# Design review: a minibinder against antibiotic biosynthesis monooxygenase

The target was an antibiotic biosynthesis monooxygenase from Pseudomonadota, and the binder was a helical miniprotein of 72 residues. All structures and binding outcomes here were predicted computationally, not measured.

Target sequence: MIAVIATITLREHSRDAFLQRMKQLVPLVLEEEGCIEYGPYIDIDAPAGKFDQDANSVIMIERWESEAHLQAHSVAAHMQAYRQDVACWVVSVSLRVLEQA

Starting design: MSSKKSKKARREEKRRKLAEKAEKLAQEFKEGNDDALEEMEEALRNAEDVSMLELVINMIFKMDRIAEQRKQ

Structure prediction before any mutation:
Amino acid sequence: MIAVIATITLREHSRDAFLQRMKQLVPLVLEEEGCIEYGPYIDIDAPAGKFDQDANSVIMIERWESEAHLQAHSVAAHMQAYRQDVACWVVSVSLRVLEQA
Amino acid sequence: MSSKKSKKARREEKRRKLAEKAEKLAQEFKEGNDDALEEMEEALRNAEDVSMLELVINMIFKMDRIAEQRKQ
């Protein structure tokens, strides 16, 4: 089992549109073989200076049965379609692929 | 002459070569070689381990942004 933290950095004012598109993607990913957990998260609304916050980021929290399942996910047709649909909003993606300690 | 690099060094060399190829493909795509995007997606399908995914995914996003700008 592996965990993934994907930090998606977005253009200003694009996060809501991105999240709307994610609502369509998430159910398809949850049906993939080996998908244990998959969903987008944003920072909670907190007083200034209490926590780091970024209004232009989305964090994907994922769990997969194996690296092979994660690799297969990356090339799935719905992932290709998603990337094309959101490309105008995405500045960068940072991935952390994690094993249980 | 053949290299006697360790397994770790070979993996890092493969990453560096992929990064160089990705930059070349992005430039070719910017110059109008539309086949460059398909080559990058083929690289994603052929990634040897998950450590390559971040690099390839970011380059695909970059190339898709270039394609969107070319429509304007």

The starting design sat on the target through its second and third helices. From helix 2, binder E41, L44 and R45 met a helical surface formed by target Q71, S74, V75 and Q80. Helix 3 placed binder V50 and L53 near target L70, ran E54 and N58 along the target strand at V93 to L95, and brought F61 and R65 toward the target loop at V90.

## Helices 2 and 3 of the binder

The first variant combined V50->M and E54->V. Binder V50 had rested against target E67, L70 and V97, while E54 lay along target S94 and L95, hydrogen bonding to the latter's backbone. Against the target, the variant was predicted to perform worse than the starting design. It had no reliable placement. A lost hydrogen bond or crowding by methionine could have been responsible.

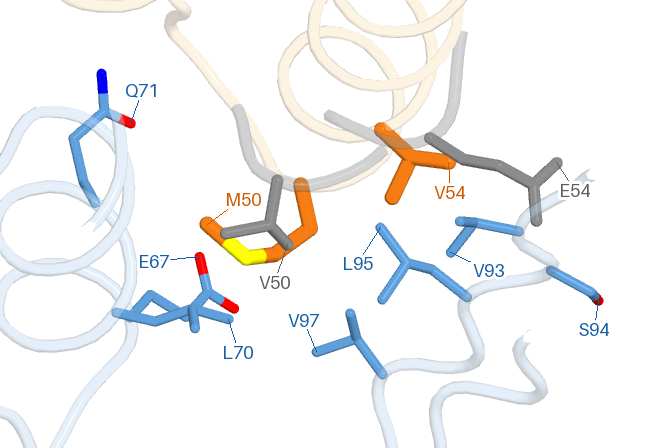
V50->M and E54->V, with old side chains gray, new ones orange, and target residues including L70, S94, L95 and V97 blue. Throughout, dashed lines are the polar contacts of just the one model drawn; the discussion ignores those that don't recur across predictions.

D35->E lengthened an acidic side chain on helix 2 that had no consistent contact with the target. Relative to the starting design, it left the predicted association about the same. Glutamate also made no lasting contact, which probably explained the indifference, and it was not kept.

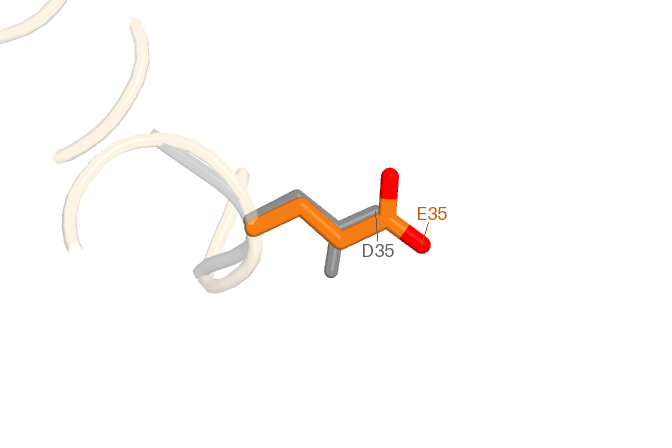
D35->E, with no target residue near enough to draw.

L44->K replaced a leucine that touched target S74 and V75 and hydrogen bonded through its backbone to target Q71. Of the two designs, the better predicted binder was the starting one, by a wide margin. The variant could not be positioned with confidence. Lysine may have paid a steep price for bringing a charge into a partly buried contact.

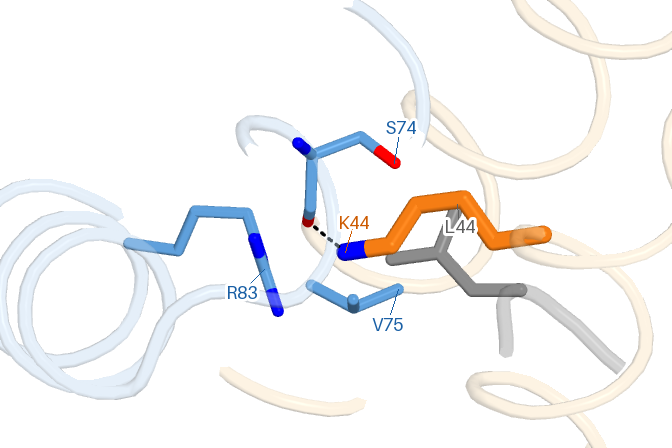
L44->K beside target S74, V75 and R83.

V50->L and N58->I came together, enlarging the valine beside target E67, L70 and V97 and removing an asparagine that touched target V93 and hydrogen bonded to its backbone. With both in place, the binder was expected to hold the target more loosely. No dependable pose emerged. Isoleucine's side chain cannot hydrogen bond to a strand edge, a plausible cause, though the leucine may have contributed.

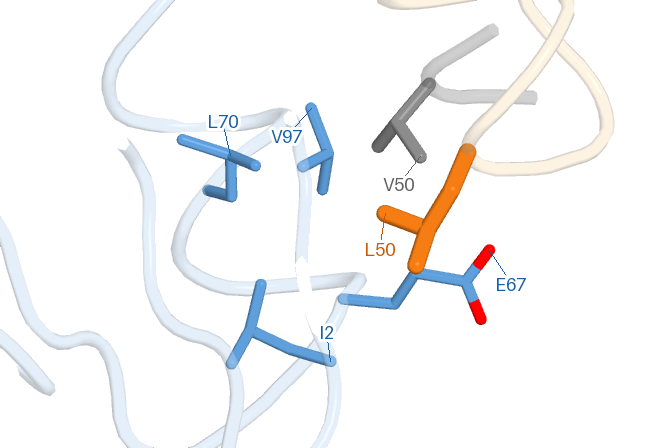
V50->L among target I2, E67, L70 and V97.

## The target's V90 loop and neighboring surfaces

R65->N shortened a binder side chain that had hydrogen bonded to the backbone of target V90. The variant's computed performance was on par with the starting design, which remained the best design so far. Asparagine only grazed target R11, A87 and C88, while binder V50 and L53 shifted from target L70 to L95. The arginine's hydrogen bond therefore appeared dispensable.

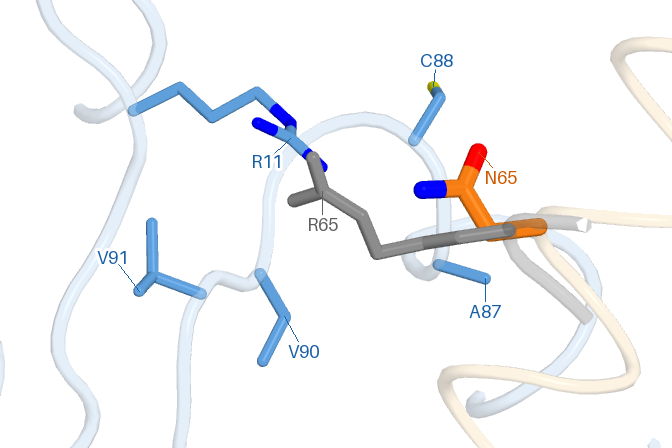
R65->N near target R11, A87, C88 and V90.

E54->V was next paired with F61->E. Binder E54 had contacted target S94 and L95, and F61 had nestled among target R83, V86, A87, V90 and V93. Relative to the starting design, the pair weakened the modelled association, and the binding geometry was uncertain. A carboxylate probably suited that largely nonpolar pocket poorly, but its effect could not be separated from the valine's.

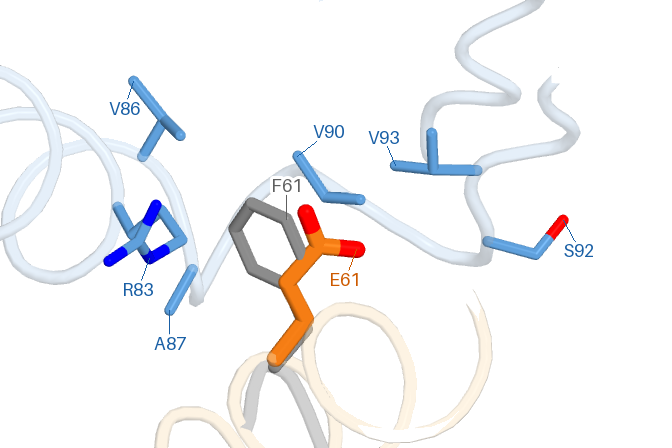
F61->E, overlaid on the earlier design's pose, with target R83, V86, A87, V90 and V93.

L44->S put a small polar residue where leucine had met target Q71, S74 and V75. Between this variant and the starting design, the prediction favored the starting design. No trustworthy contacts could be assigned. Since lysine had also done poorly, the position seemed to need leucine's nonpolar bulk.

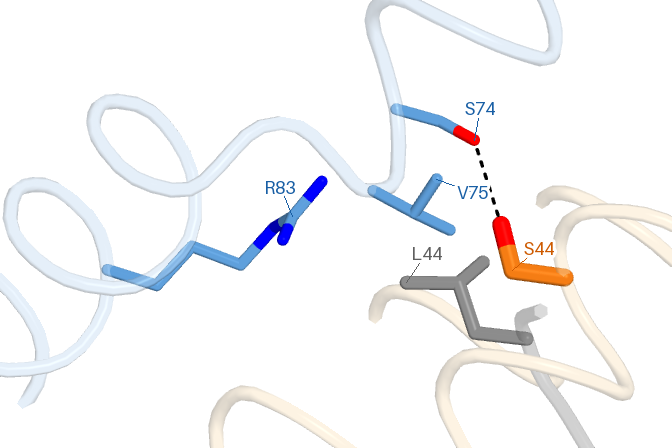
L44->S beside target S74, V75 and R83.

E54->S changed only the glutamate that lay against target S94 and bonded to the L95 backbone. With serine there, the binder was predicted to bind more loosely. Its placement was unresolved, but serine was probably too short to reach the strand. This variant showed a cost from changing position 54 alone.

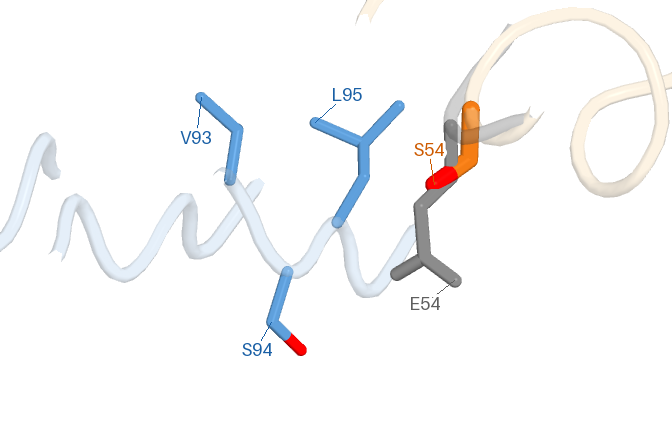
E54->S alongside target V93, S94 and L95.

D64->E and R65->A altered neighbors on helix 3. The aspartate had only brushed target R83, Q84 and A87, while the arginine bonded to the backbone of target V90. Against the target, this variant was predicted to perform better than the starting design, and both replacements were carried forward. Binder E64 now rested on target Q84, and A65 on target A87. Glutamate's extra reach and alanine's compactness may have improved the fit, though neither was tested alone.

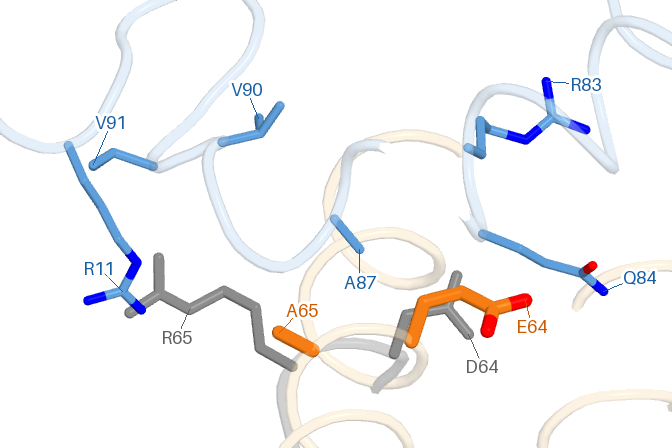
D64->E and R65->A near target R83, Q84, A87 and V90.

## The target's helical face

L53->S removed a binder leucine that had leaned on target L70. Relative to the best design so far, it strengthened the predicted association and was kept. Serine made only marginal contact with target Q71, but the backbone of binder R45 gained a hydrogen bond to that residue. Binder V50 moved from target E67 and L70 to L95, and L44 lost contact with target S74. The benefit may have come from this resettling, since serine's own contacts did not explain it.

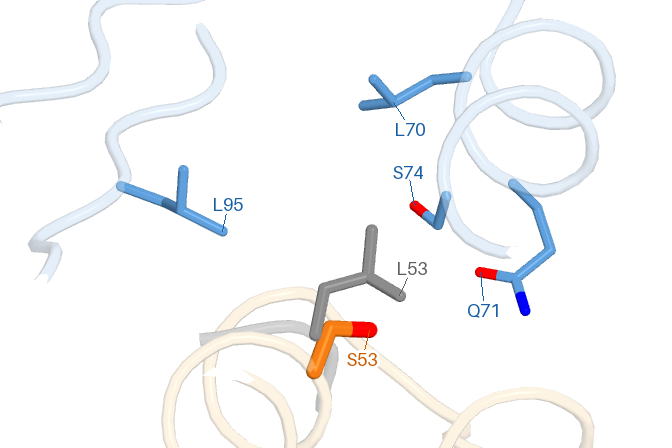
L53->S among target L70, Q71, S74 and L95.

E41->Y replaced a glutamate that, in the best design so far, touched target Q80 and formed a salt bridge with target R83. Of the two designs, neither was clearly the better predicted binder, so glutamate stayed. Tyrosine retained the Q80 contact without the salt bridge, suggesting that the charge pair was unnecessary or that the ring compensated for it.

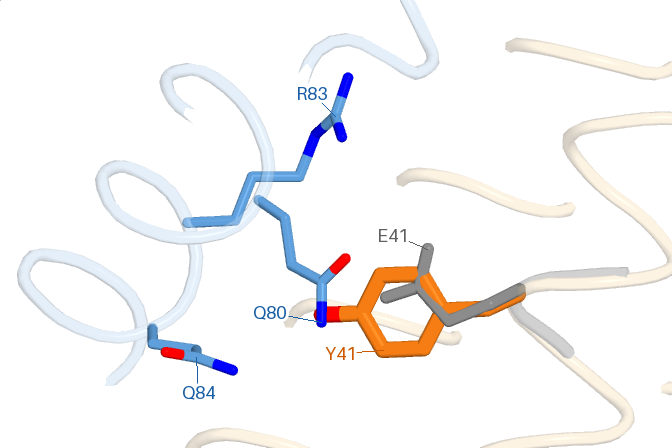
E41->Y beside target Q80, R83 and Q84.

## The strand edge and adjoining helices

L44->N and E54->Y changed both contacting helices. Leucine had met target Q71 and V75, and glutamate had engaged target S94 and L95. With these replacements, the binder was expected to bind far more loosely. Asparagine merely skimmed target S74, V75 and R83, while tyrosine lay on target V93 and L95 without the backbone hydrogen bond. Binder R45 lost its contacts with target Q71 and V75, and Q71 bonded to the backbones of binder A47 and V50 instead. Disturbing two anchors at once probably outweighed those new bonds.

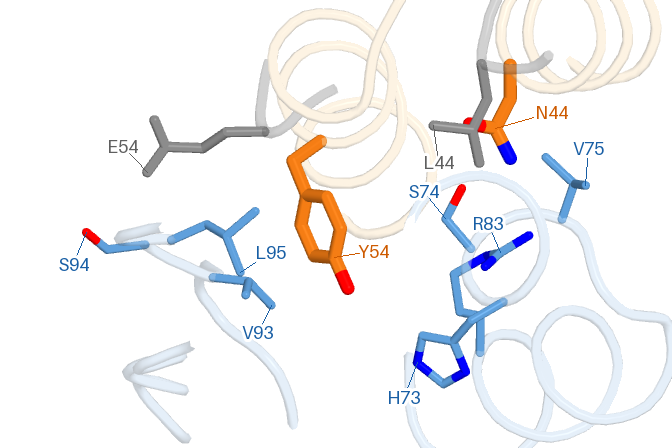
L44->N and E54->Y with target S74, V75, R83, V93 and L95.

N58->H exchanged the amide that touched target V93 and bonded to its backbone for an imidazole ring. In the prediction, this variant performed far worse than the best design so far. No convincing pose was found. Histidine can form hydrogen bonds, so the strand edge likely required asparagine's particular size and geometry, consistent with the earlier isoleucine variant.

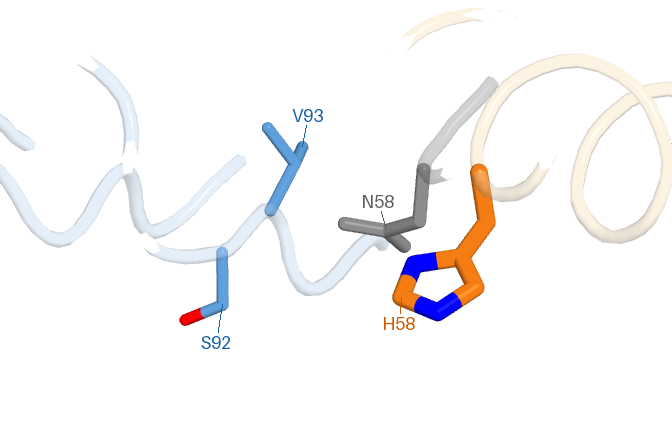
N58->H next to target S92 and V93.

E54->K and F61->N reversed the charge beside target S94 and L95 and removed the ring from the pocket around target V86, V90 and V93. Relative to the best design so far, they greatly weakened the computed association. The binder's position could not be established. Losing the strand contact, the nonpolar filling or both could have accounted for this.

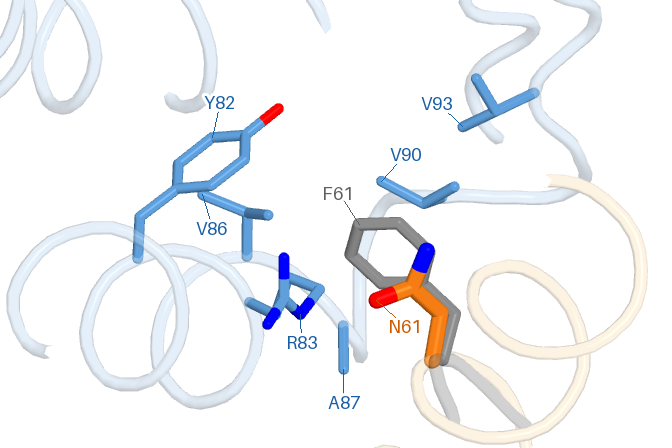
F61->N, overlaid on the earlier design's pose, with target Y82, R83, V86, V90 and V93.

## The surfaces around target Q80 and R83

E41->Q and F61->W neutralized the glutamate at target Q80 and R83 and enlarged the ring held among target R83, V86, A87, V90 and V93. Of the two designs, the best design so far was by far the better predicted binder. Glutamine kept the Q80 contact but not the salt bridge, while tryptophan reached target Y82 and left A87. Binder V50 slid back toward target E67 and L70, E54 lost target S94, and binder S53 took over from R45 in bonding to target Q71. Because tyrosine had shed the same salt bridge harmlessly, an oversized tryptophan was the likelier cause, though it was not isolated.

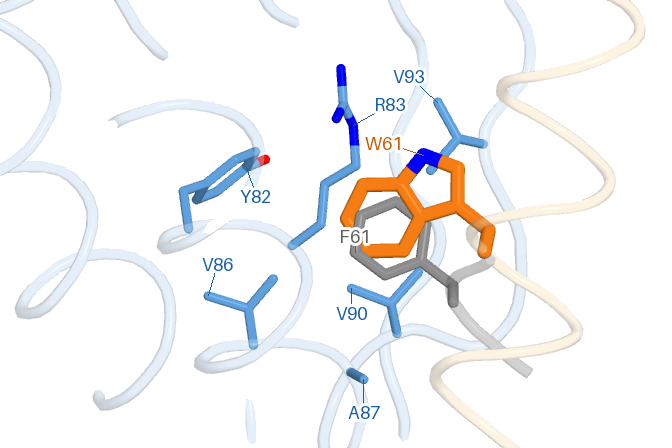
F61->W among target Y82, R83, V86, A87, V90 and V93.

E41->Y was combined with S53->M, replacing the glutamate at target Q80 and R83 and the serine that grazed target Q71. With both adopted, the binder was predicted to bind more tightly, and they were kept. Tyrosine touched target V75 and Q80 and hydrogen bonded to R83, methionine reached target L70, and binder L44 regained target S74. Tyrosine alone had made little difference, so the gain probably came from methionine or from the pairing. Flexible, unbranched methionine may have fitted beside L70 more comfortably than the original leucine.

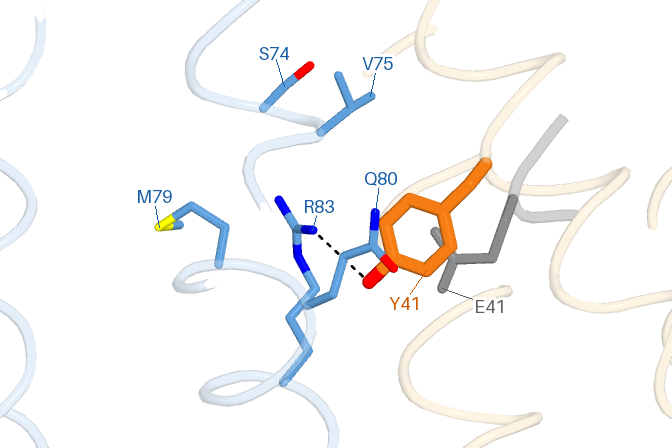
E41->Y with target S74, V75, M79, Q80 and R83.

## The interface as a whole

The best design overall carried E41->Y, L53->M, D64->E and R65->A. It was predicted to bind far better than the starting design, with a confidently modelled interface.

Final design: MSSKKSKKARREEKRRKLAEKAEKLAQEFKEGNDDALEEMYEALRNAEDVSMMELVINMIFKMEAIAEQRKQ

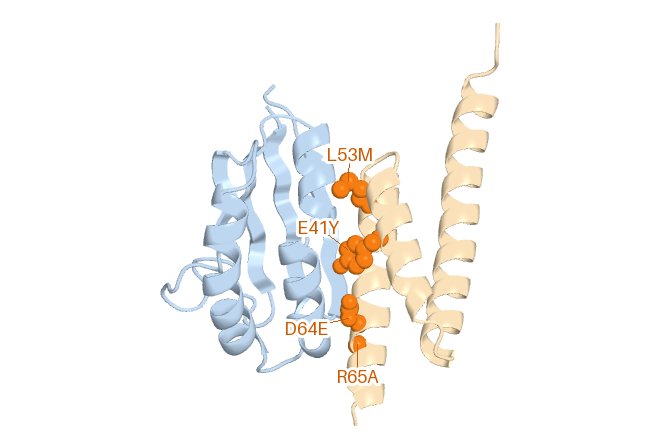
The final complex, with the target pale blue, the binder pale orange and side chains that differ from the start as orange spheres.

The predictions favored a binder anchored by nonpolar L44 against target S74 and V75, long polar E54 along target S94 and L95, and the compact amide of N58 at the backbone of target V93. They also favored keeping binder F61 in the pocket around target V86, and V50 near target V97, although those two were only changed alongside other residues.

Around these anchors, the preferred binder paired aromatic Y41 with flexible M53, and longer acidic E64 with small A65. The predictions argued against charged or small polar residues at binder position 44, shortening 54, and exchanging the amide at 58. On the less direct evidence of paired replacements, they also discouraged larger side chains at 50 and polar or bulkier ones at 61.